The starting design was a 63-residue helical minibinder that laid its first two helices across strands and loops of YjbR, a protein from Actinomycetota. All structures and binding outcomes here were predicted by a model, not measured in the lab.

Target: MVTEDDVRRLALALPEAVEKTMYGTPAFYVRGKWFARVREEGDVLVLPVGSEEEKAGLIAADPGAFFTTPHYDGSATVLVRFGAVDAEELGELLTDAWRLRAPGRLVAAFDTSPPPDRRLRGQGRRTRPGAGGAGDGERGDRRTA

Starting binder: SNAAEAEDEEENDKSIKEINQLIPQALKLGAATKEEINVLIGKYEKGISAKELVKMLKEKLAQ

A model of the two together, with the target as the first chain:
Amino acid sequence: MVTEDDVRRLALALPEAVEKTMYGTPAFYVRGKWFARVREEGDVLVLPVGSEEEKAGLIAADPGAFFTTPHYDGSATVLVRFGAVDAEELGELLTDAWRLRAPGRLVAAFDTSPPPDRRLRGQGRRTRPGAGGAGDGERGDRRTA
Amino acid sequence: SNAAEAEDEEENDKSIKEINQLIPQALKLGAATKEEINVLIGKYEKGISAKELVKMLKEKLAQ
């Protein structure tokens, strides 16, 4: 089961993600924009998704894990019971939320490079420099699995 | 641009620090209830800026 420590670990693995406290609970930011926040009681994560349609699809597919309240009606913000999803799914949700907030150049670099490794940026530099192209059309959307 | 992104991050840091100071102050002074704070946080989580949240909290403190 995913814990708050797992949320922290997964969120902070994303490029330039930082943790701050917001209203007494952890919140995660990239370049000054929040992309996830742990709510009161510590079992719920608030995060943006790509559209209201995506939000509705998540809730319909797994209402035990995804929900909303009237406060969030009319928005692409969803609530997640993070103990009800596995770490792989949570990591994908956090990465997608991060993509919505991070600068486009940072997202492009992330999407065209090997899995991120923050400890030694220069180690194993064998990718082609100067490639500005994002991947064409392949989206590793794992929401249905 | 990188310079605009750096300035946005610094402004957000200032706003978050201010929010974390204003919320306990508003609660302690009775200028807002916990439920009213949760409504304001919900607006922020729906897309208003941290700076706008600061403004709303200051308005609560000003009555």
């Amino acid at each position: 089961m995913v814990t708050e420590d797992d949320v922290r670990r997964l969120a902070l693995a994303l490029p330039e993600a930082v943790e701050k406290t917001m209203y007494g609970t952890p919140a995660f930011y990239v370049r000054g924009k929040w992309f996830a926040r742990v709510r009161e009681e510590g079992d719920v994560l608030v995060l943006p998704v790509g559209s209201e349609e995506e939000k509705a699809g998540l809730i319909a597919a797994d209402p035990g894990a995804f929900f909303t309240t009237p406060h969030y009606d009319g928005s692409a913000t969803v609530l997640v019971r993070f103990g009800a999803v596995d770490a792989e799914e949570l990591g994908e949700l956090l990465t997608d939320a991060w993509r919505l907030r991070a600068p486009g150049r940072l997202v492009a670099a992330f999407d065209t490079s090997p899995p991120p490794d923050r400890r030694l940026r220069g180690q194993g530099r064998r990718t082609r420099p100067g490639a500005g192209g994002a991947g064409d059309g392949e989206r590793g959307d794992r929401r249905t699995a | 641009s990188n310079a605009a992104e750096a300035e946005d991050e610094e402004e957000n840091d200032k706003s978050i620090k201010e929010i974390n100071q204003l919320i306990p102050q508003a609660l302690k002074l009775g200028a807002a209830t916990k439920e009213e704070i949760n409504v304001l946080i919900g607006k922020y989580e729906k897309g208003i800026s941290a700076k706008e949240l600061v403004k709303m909290l200051k308005e609560k403190l000003a009555q």

Helix 1 ran along the target's Lys20 to Tyr23 stretch and past its Tyr29, while helix 2 reached its Trp34, Arg37 and Tyr72. Below, residues belong to the binder unless assigned to the target.

The first mutant was Asn20→Leu/Ile23→Val, in helix 1. Asn20 hydrogen-bonded to the backbone of target Thr21 and Tyr23, and Ile23 leaned on that tyrosine. In this binder, the pair was predicted to impair binding severely. No reliable pose emerged to explain why, though leucine's side chain cannot make those hydrogen bonds.

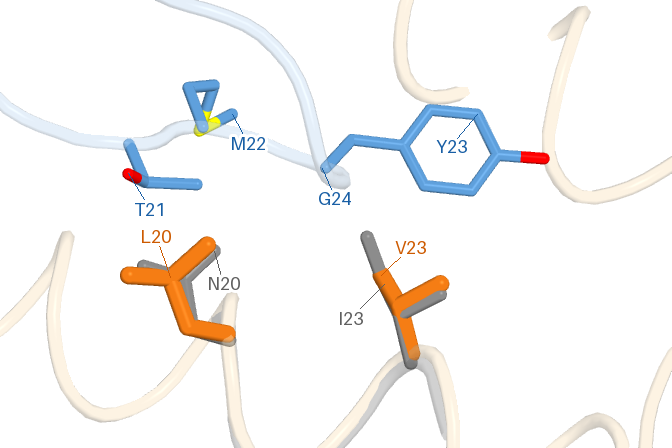
Asn20→Leu/Ile23→Val overlaid on the earlier pose by target Thr21 and Tyr23, with old side chains gray, new ones orange and target residues blue. Only one of the repeated predictions is pictured each time, with dashes for its possible hydrogen bonds; the description keeps to bonds found in a majority of the models.

Asn12→Val/Asn38→Glu replaced two hydrogen-bonding residues: Asn12 in helix 1 reached the backbone of target Gly32, and Asn38 in helix 2 reached target Tyr23. The mutant was predicted to grip more firmly and became the working design. Val12 rested against target Tyr29 and Gly32, while Glu38 only grazed target Tyr23 and His71. Valine suits an aromatic neighbor, but either substitution could have supplied the gain.

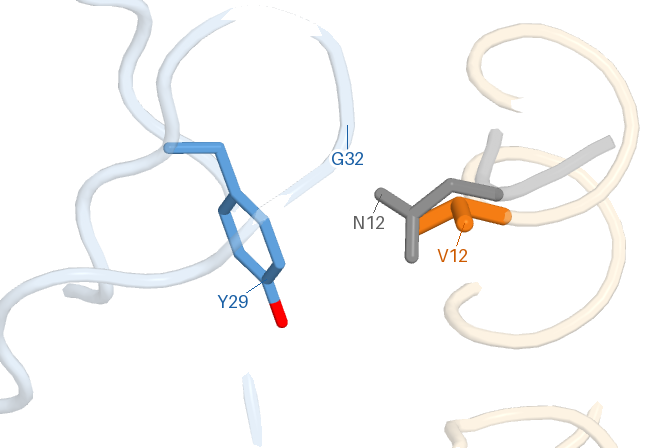
Asn12→Val beside target Tyr29 and Gly32.

Next came Glu45→Asp/Lys46→Phe, in helix 2. Glu45 formed a salt bridge with target Arg37, hydrogen-bonded to target Tyr72 and Thr77, and touched target Trp34 and Val46. Lys46 met target Tyr72, Asp73 and Ser75. The short version: likely much worse binding. Asp45 kept only target Arg37 and Tyr72, and Phe46 only target Ser75. Aspartate preserves the charge but may have lacked the reach.

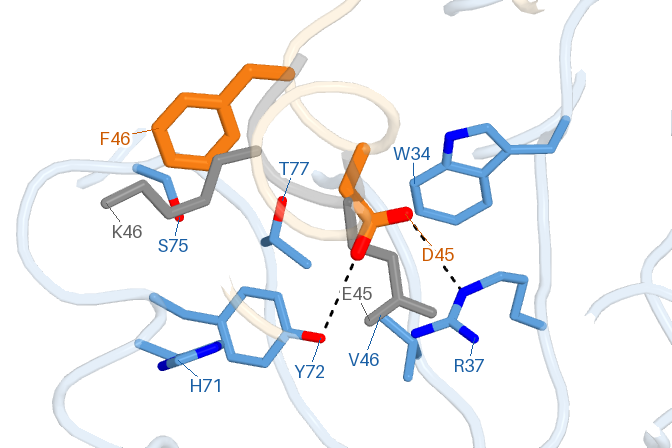
Glu45→Asp/Lys46→Phe among target Trp34, Arg37, Tyr72 and Ser75.

Glu9→Ala/Ile16→Leu altered helix 1, where Glu9 bonded to the backbone of target Arg31 and Ile16 lay against target Lys20 and Tyr29. The model expected binding to rise, and both substitutions joined the working design. Ala9 made little contact, while Leu16 kept its predecessor's partners and added target Met22. Leucine branches farther from the backbone, which may fit this patch better, and both new residues favor helices.

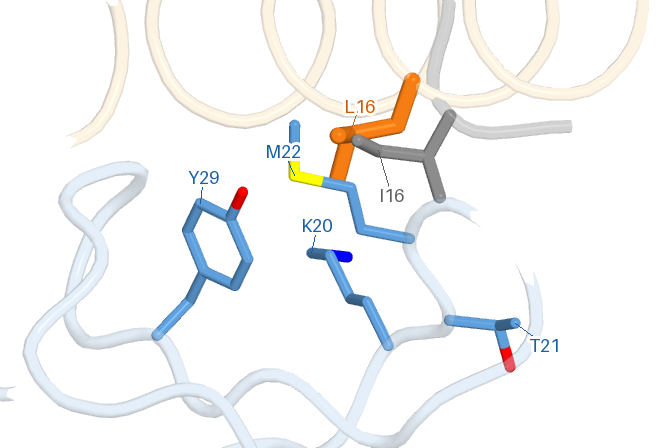
Ile16→Leu with target Lys20, Met22 and Tyr29.

Gly42→Ala added a methyl group where helix 2 scarcely brushed target His71 and Tyr72. It rendered the binder more potent in the prediction and was carried forward. Ala42 nestled against both rings, probably filling a small gap while steadying the helix.

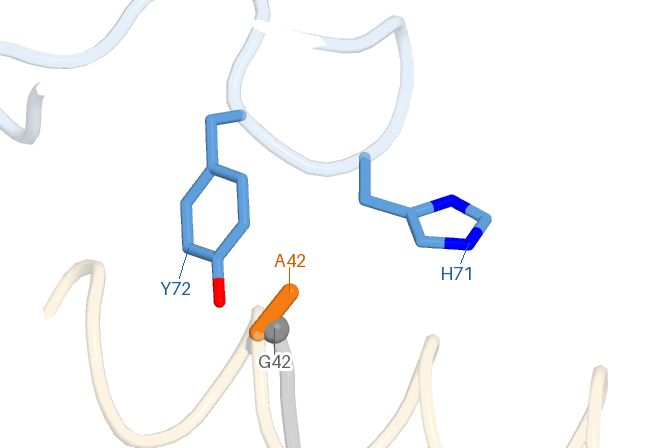
Gly42→Ala facing target His71 and Tyr72.

Lys46→Tyr/Leu53→Val followed. Lys46 now bonded to the backbone of target His71 and lay along target Tyr72 and Ser75, while Leu53, in helix 3, skimmed target Met22. The mutant behaved in the model as a badly compromised binder. Tyr46 shifted to target Gly74 and Ser75, and Glu45 lost target Val46 and Thr77, suggesting that the ring disturbed its neighbor.

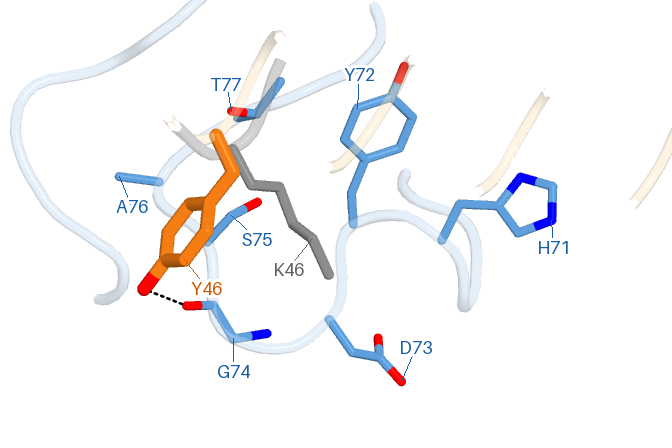
Lys46→Tyr along the target's His71 to Thr77 stretch.

Ile41→Gln/Ala42→Leu changed helix 2 where Ile41 touched target Met22 and Ala42 met target His71 and Tyr72. Together they were predicted to impair binding greatly. Gln41 moved to target Tyr23, Leu42 kept both rings, and Glu45 rearranged, losing target Val46 and Thr77. Leucine may have wedged the helix outward, or glutamine may have spoiled a hydrophobic contact.

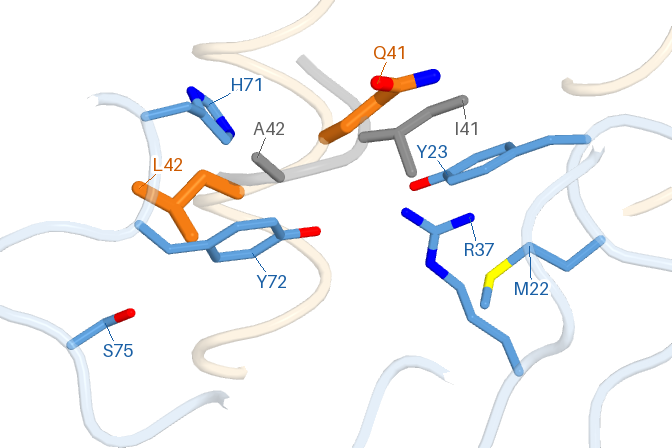
Ile41→Gln/Ala42→Leu near target Met22, Tyr23, His71 and Tyr72.

Val12→Glu/Asn20→Asp put acids in place of the valine against target Tyr29 and Gly32 and the asparagine bonded to the target backbone. The modelled grip was far less firm. Glu12 retained only target Gly32, and Asp20 hardly reached target Thr21. Unlike asparagine, charged aspartate cannot donate a side-chain hydrogen bond, a plausible part of the loss.

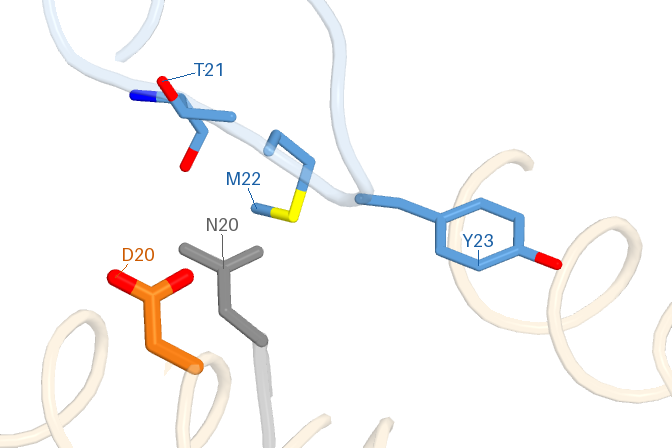
Asn20→Asp beside target Thr21, Met22 and Tyr23.

Glu5→Phe/Lys46→Leu replaced a loop residue with no stable partner and the lysine bonded to target His71. In short, binding was likely worse. Phe5 found no partner either. Leu46 still touched target Tyr72 and Ser75 but gave up the hydrogen bond, hinting that lysine's polar tip mattered.

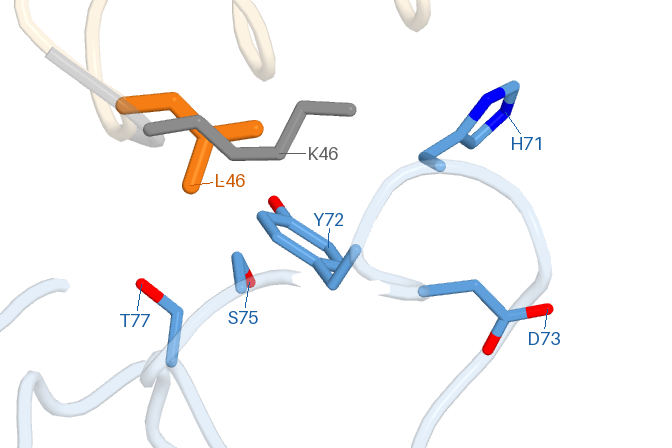
Lys46→Leu with target His71, Tyr72 and Ser75.

Glu5→Gln/Leu16→Asn changed the same free loop position and the leucine lying on target Lys20 and Tyr29. The model expected binding to fall sharply. Gln5 stayed unengaged, Asn16 traded target Lys20 for a bond to the backbone of target Gly32, and Val12 lost target Tyr29. The new bond apparently could not repay the lost hydrophobic packing.

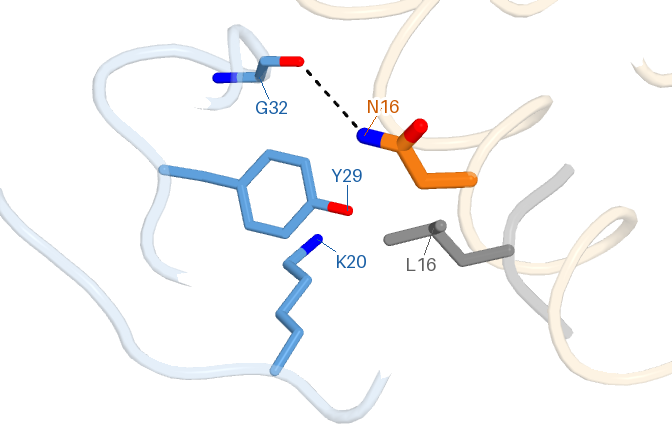
Leu16→Asn among target Lys20, Tyr29 and Gly32.

Leu53→Trp enlarged the helix 3 residue that just reached target Met22. It rendered the binder far less potent in the model. Trp53 did press against that methionine, but Glu45 lost target Val46. The bulky ring may have displaced helix 2, so a closer contact need not be a gain.

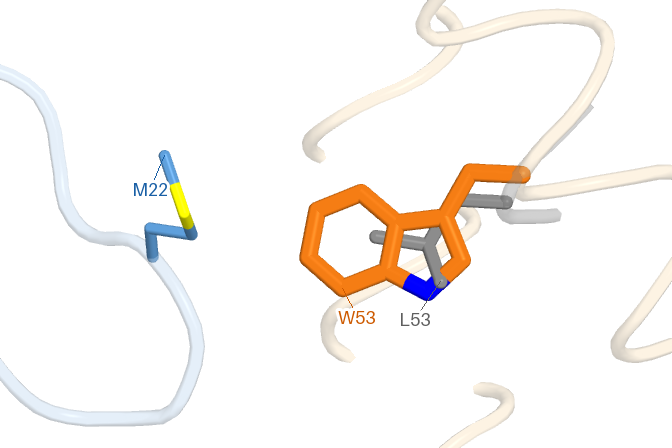
Leu53→Trp next to target Met22.

Leu16→Val/Ile23→Leu reshaped two helix 1 contacts, the first with target Lys20 and Tyr29, the second with target Tyr23. The mutant was modelled as a weaker binder. Leu23 kept its partner, but Val16 lost target Tyr29, perhaps because valine is too short to span the patch.

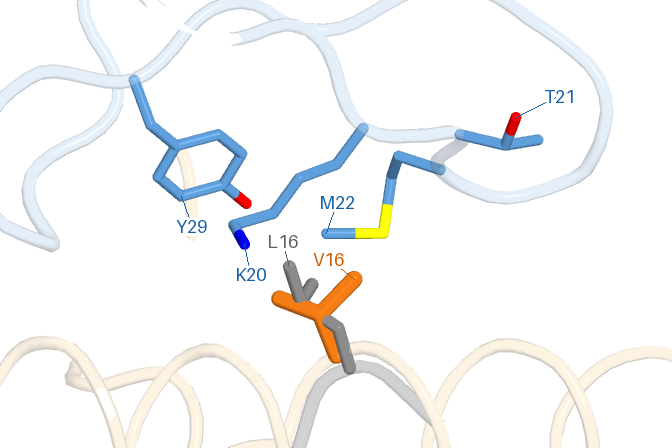
Leu16→Val with target Lys20, Met22 and Tyr29.

Ile41→Trp placed a large ring where isoleucine met target Met22. It was predicted to impair binding heavily. Trp41 touched target Met22 and Arg37, but Tyr44 lost that methionine and Glu45 lost target Val46. Crowding of these neighbors seems the likely cause.

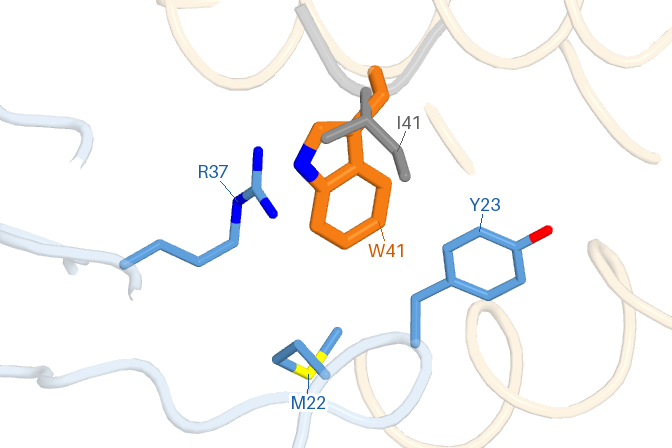
Ile41→Trp near target Met22, Tyr23 and Arg37.

Val12→Asn restored the original residue where valine lay against target Tyr29 and Gly32. The predicted grip was about as firm, and the working design kept valine. Asn12 touched the same pair. The earlier gain may therefore have owed more to Glu38, although the surrounding binder had since changed.

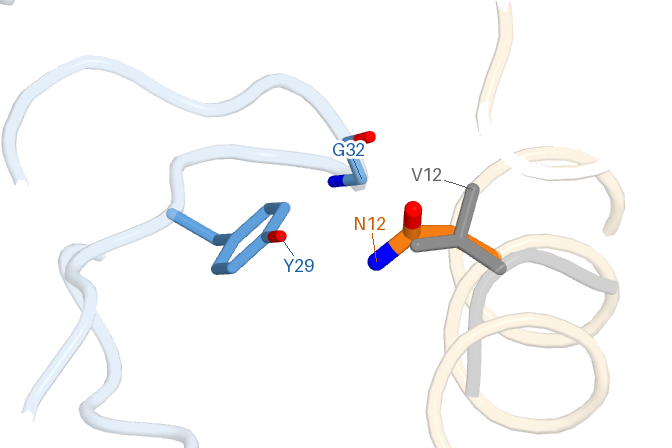
Val12→Asn beside target Tyr29 and Gly32.

Val12→Met offered those same target residues a longer, flexible side chain. The short version: likely no change, and valine stayed. Met12 kept both contacts, suggesting a site with room for several shapes.

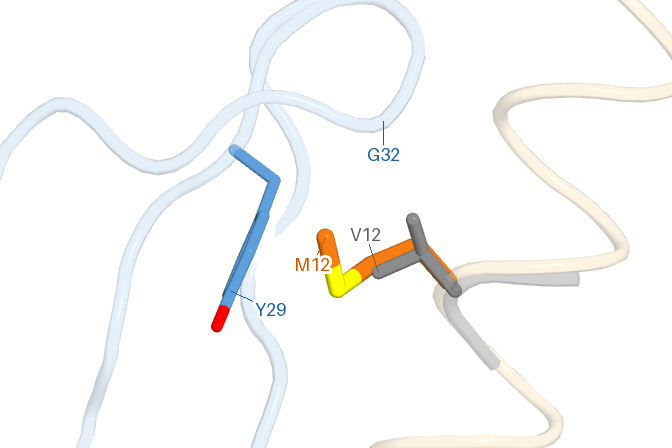
Val12→Met beside target Tyr29 and Gly32.

Asp13→Leu/Leu53→Phe replaced helix 1's salt bridge to target Lys20 and the light touch on target Met22. The model expected binding to fall steeply and gave no trustworthy pose. Lost charge pairing could have contributed, as could bulk at position 53, given the tryptophan result.

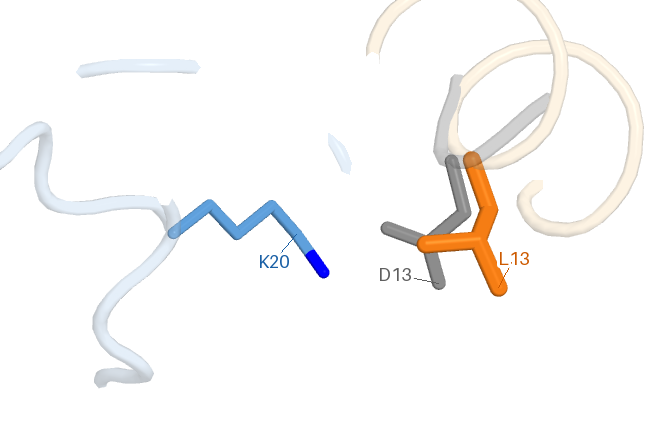
Asp13→Leu overlaid on the earlier pose by target Lys20.

Val12→Asp/Asn20→Tyr revisited the contact with target Tyr29 and Gly32 and the backbone bonds to target Thr21 and Tyr23. It left predicted potency about the same and was not adopted. Asp12 formed a salt bridge with target Lys33, while Tyr20 lay along target Lys20 to Met22 and hydrogen-bonded to target Tyr29. These gains may have offset the losses, which included Asp13's salt bridge and Tyr44's bond to that same tyrosine.

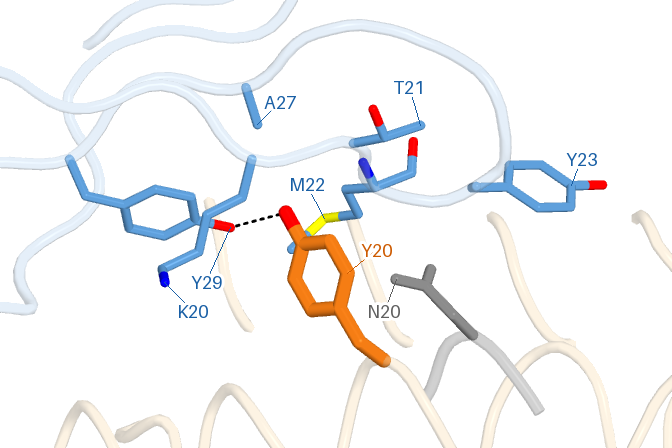
Asn20→Tyr among target Lys20, Thr21, Met22 and Tyr29.

Val39→Ile lengthened a helix 2 residue resting on target His71. The mutant behaved in the model as an equivalent binder, and valine remained. Ile39 touched the same histidine, so the extra carbon apparently added little.

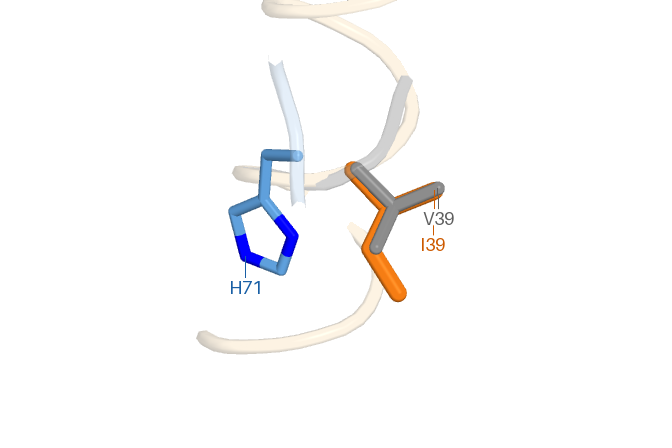
Val39→Ile against target His71.

The best design overall carried Glu9→Ala/Asn12→Val/Ile16→Leu/Asn38→Glu/Gly42→Ala. It had a confidently modelled interface and was predicted to bind far better than the start.

Final binder: SNAAEAEDAEEVDKSLKEINQLIPQALKLGAATKEEIEVLIAKYEKGISAKELVKMLKEKLAQ

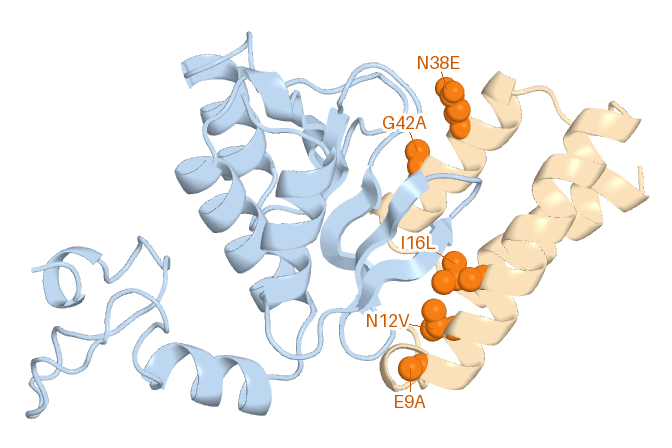
The final complex, with the target pale blue, the binder pale orange and side chains that differ from the start as orange spheres.

For this target, the predictions favor snug, modest hydrophobic side chains: leucine at binder position 16 against target Lys20 and Tyr29, isoleucine at 41 against target Met22, and alanine at 42 against target His71 and Tyr72. Only the alanine's gain was isolated. Tyr44, never varied, adds packing on target Met22 and Trp34.

Around these, they favor keeping Glu45 paired with target Arg37, Lys46 bonded to the target's His71 loop, and Asp13 and Asn20 facing its Lys20 to Tyr23 stretch, though the evidence comes from double mutants. Tyrosine at 20 was tolerated alongside Asp12, and positions 12 and 39 allow some freedom. They disfavor tryptophan at 41 or 53 and, less certainly, a shorter residue at 16 or 45, leucine or aspartate at 20, a bulky residue at 42, and a hydrophobic or aromatic one at 46.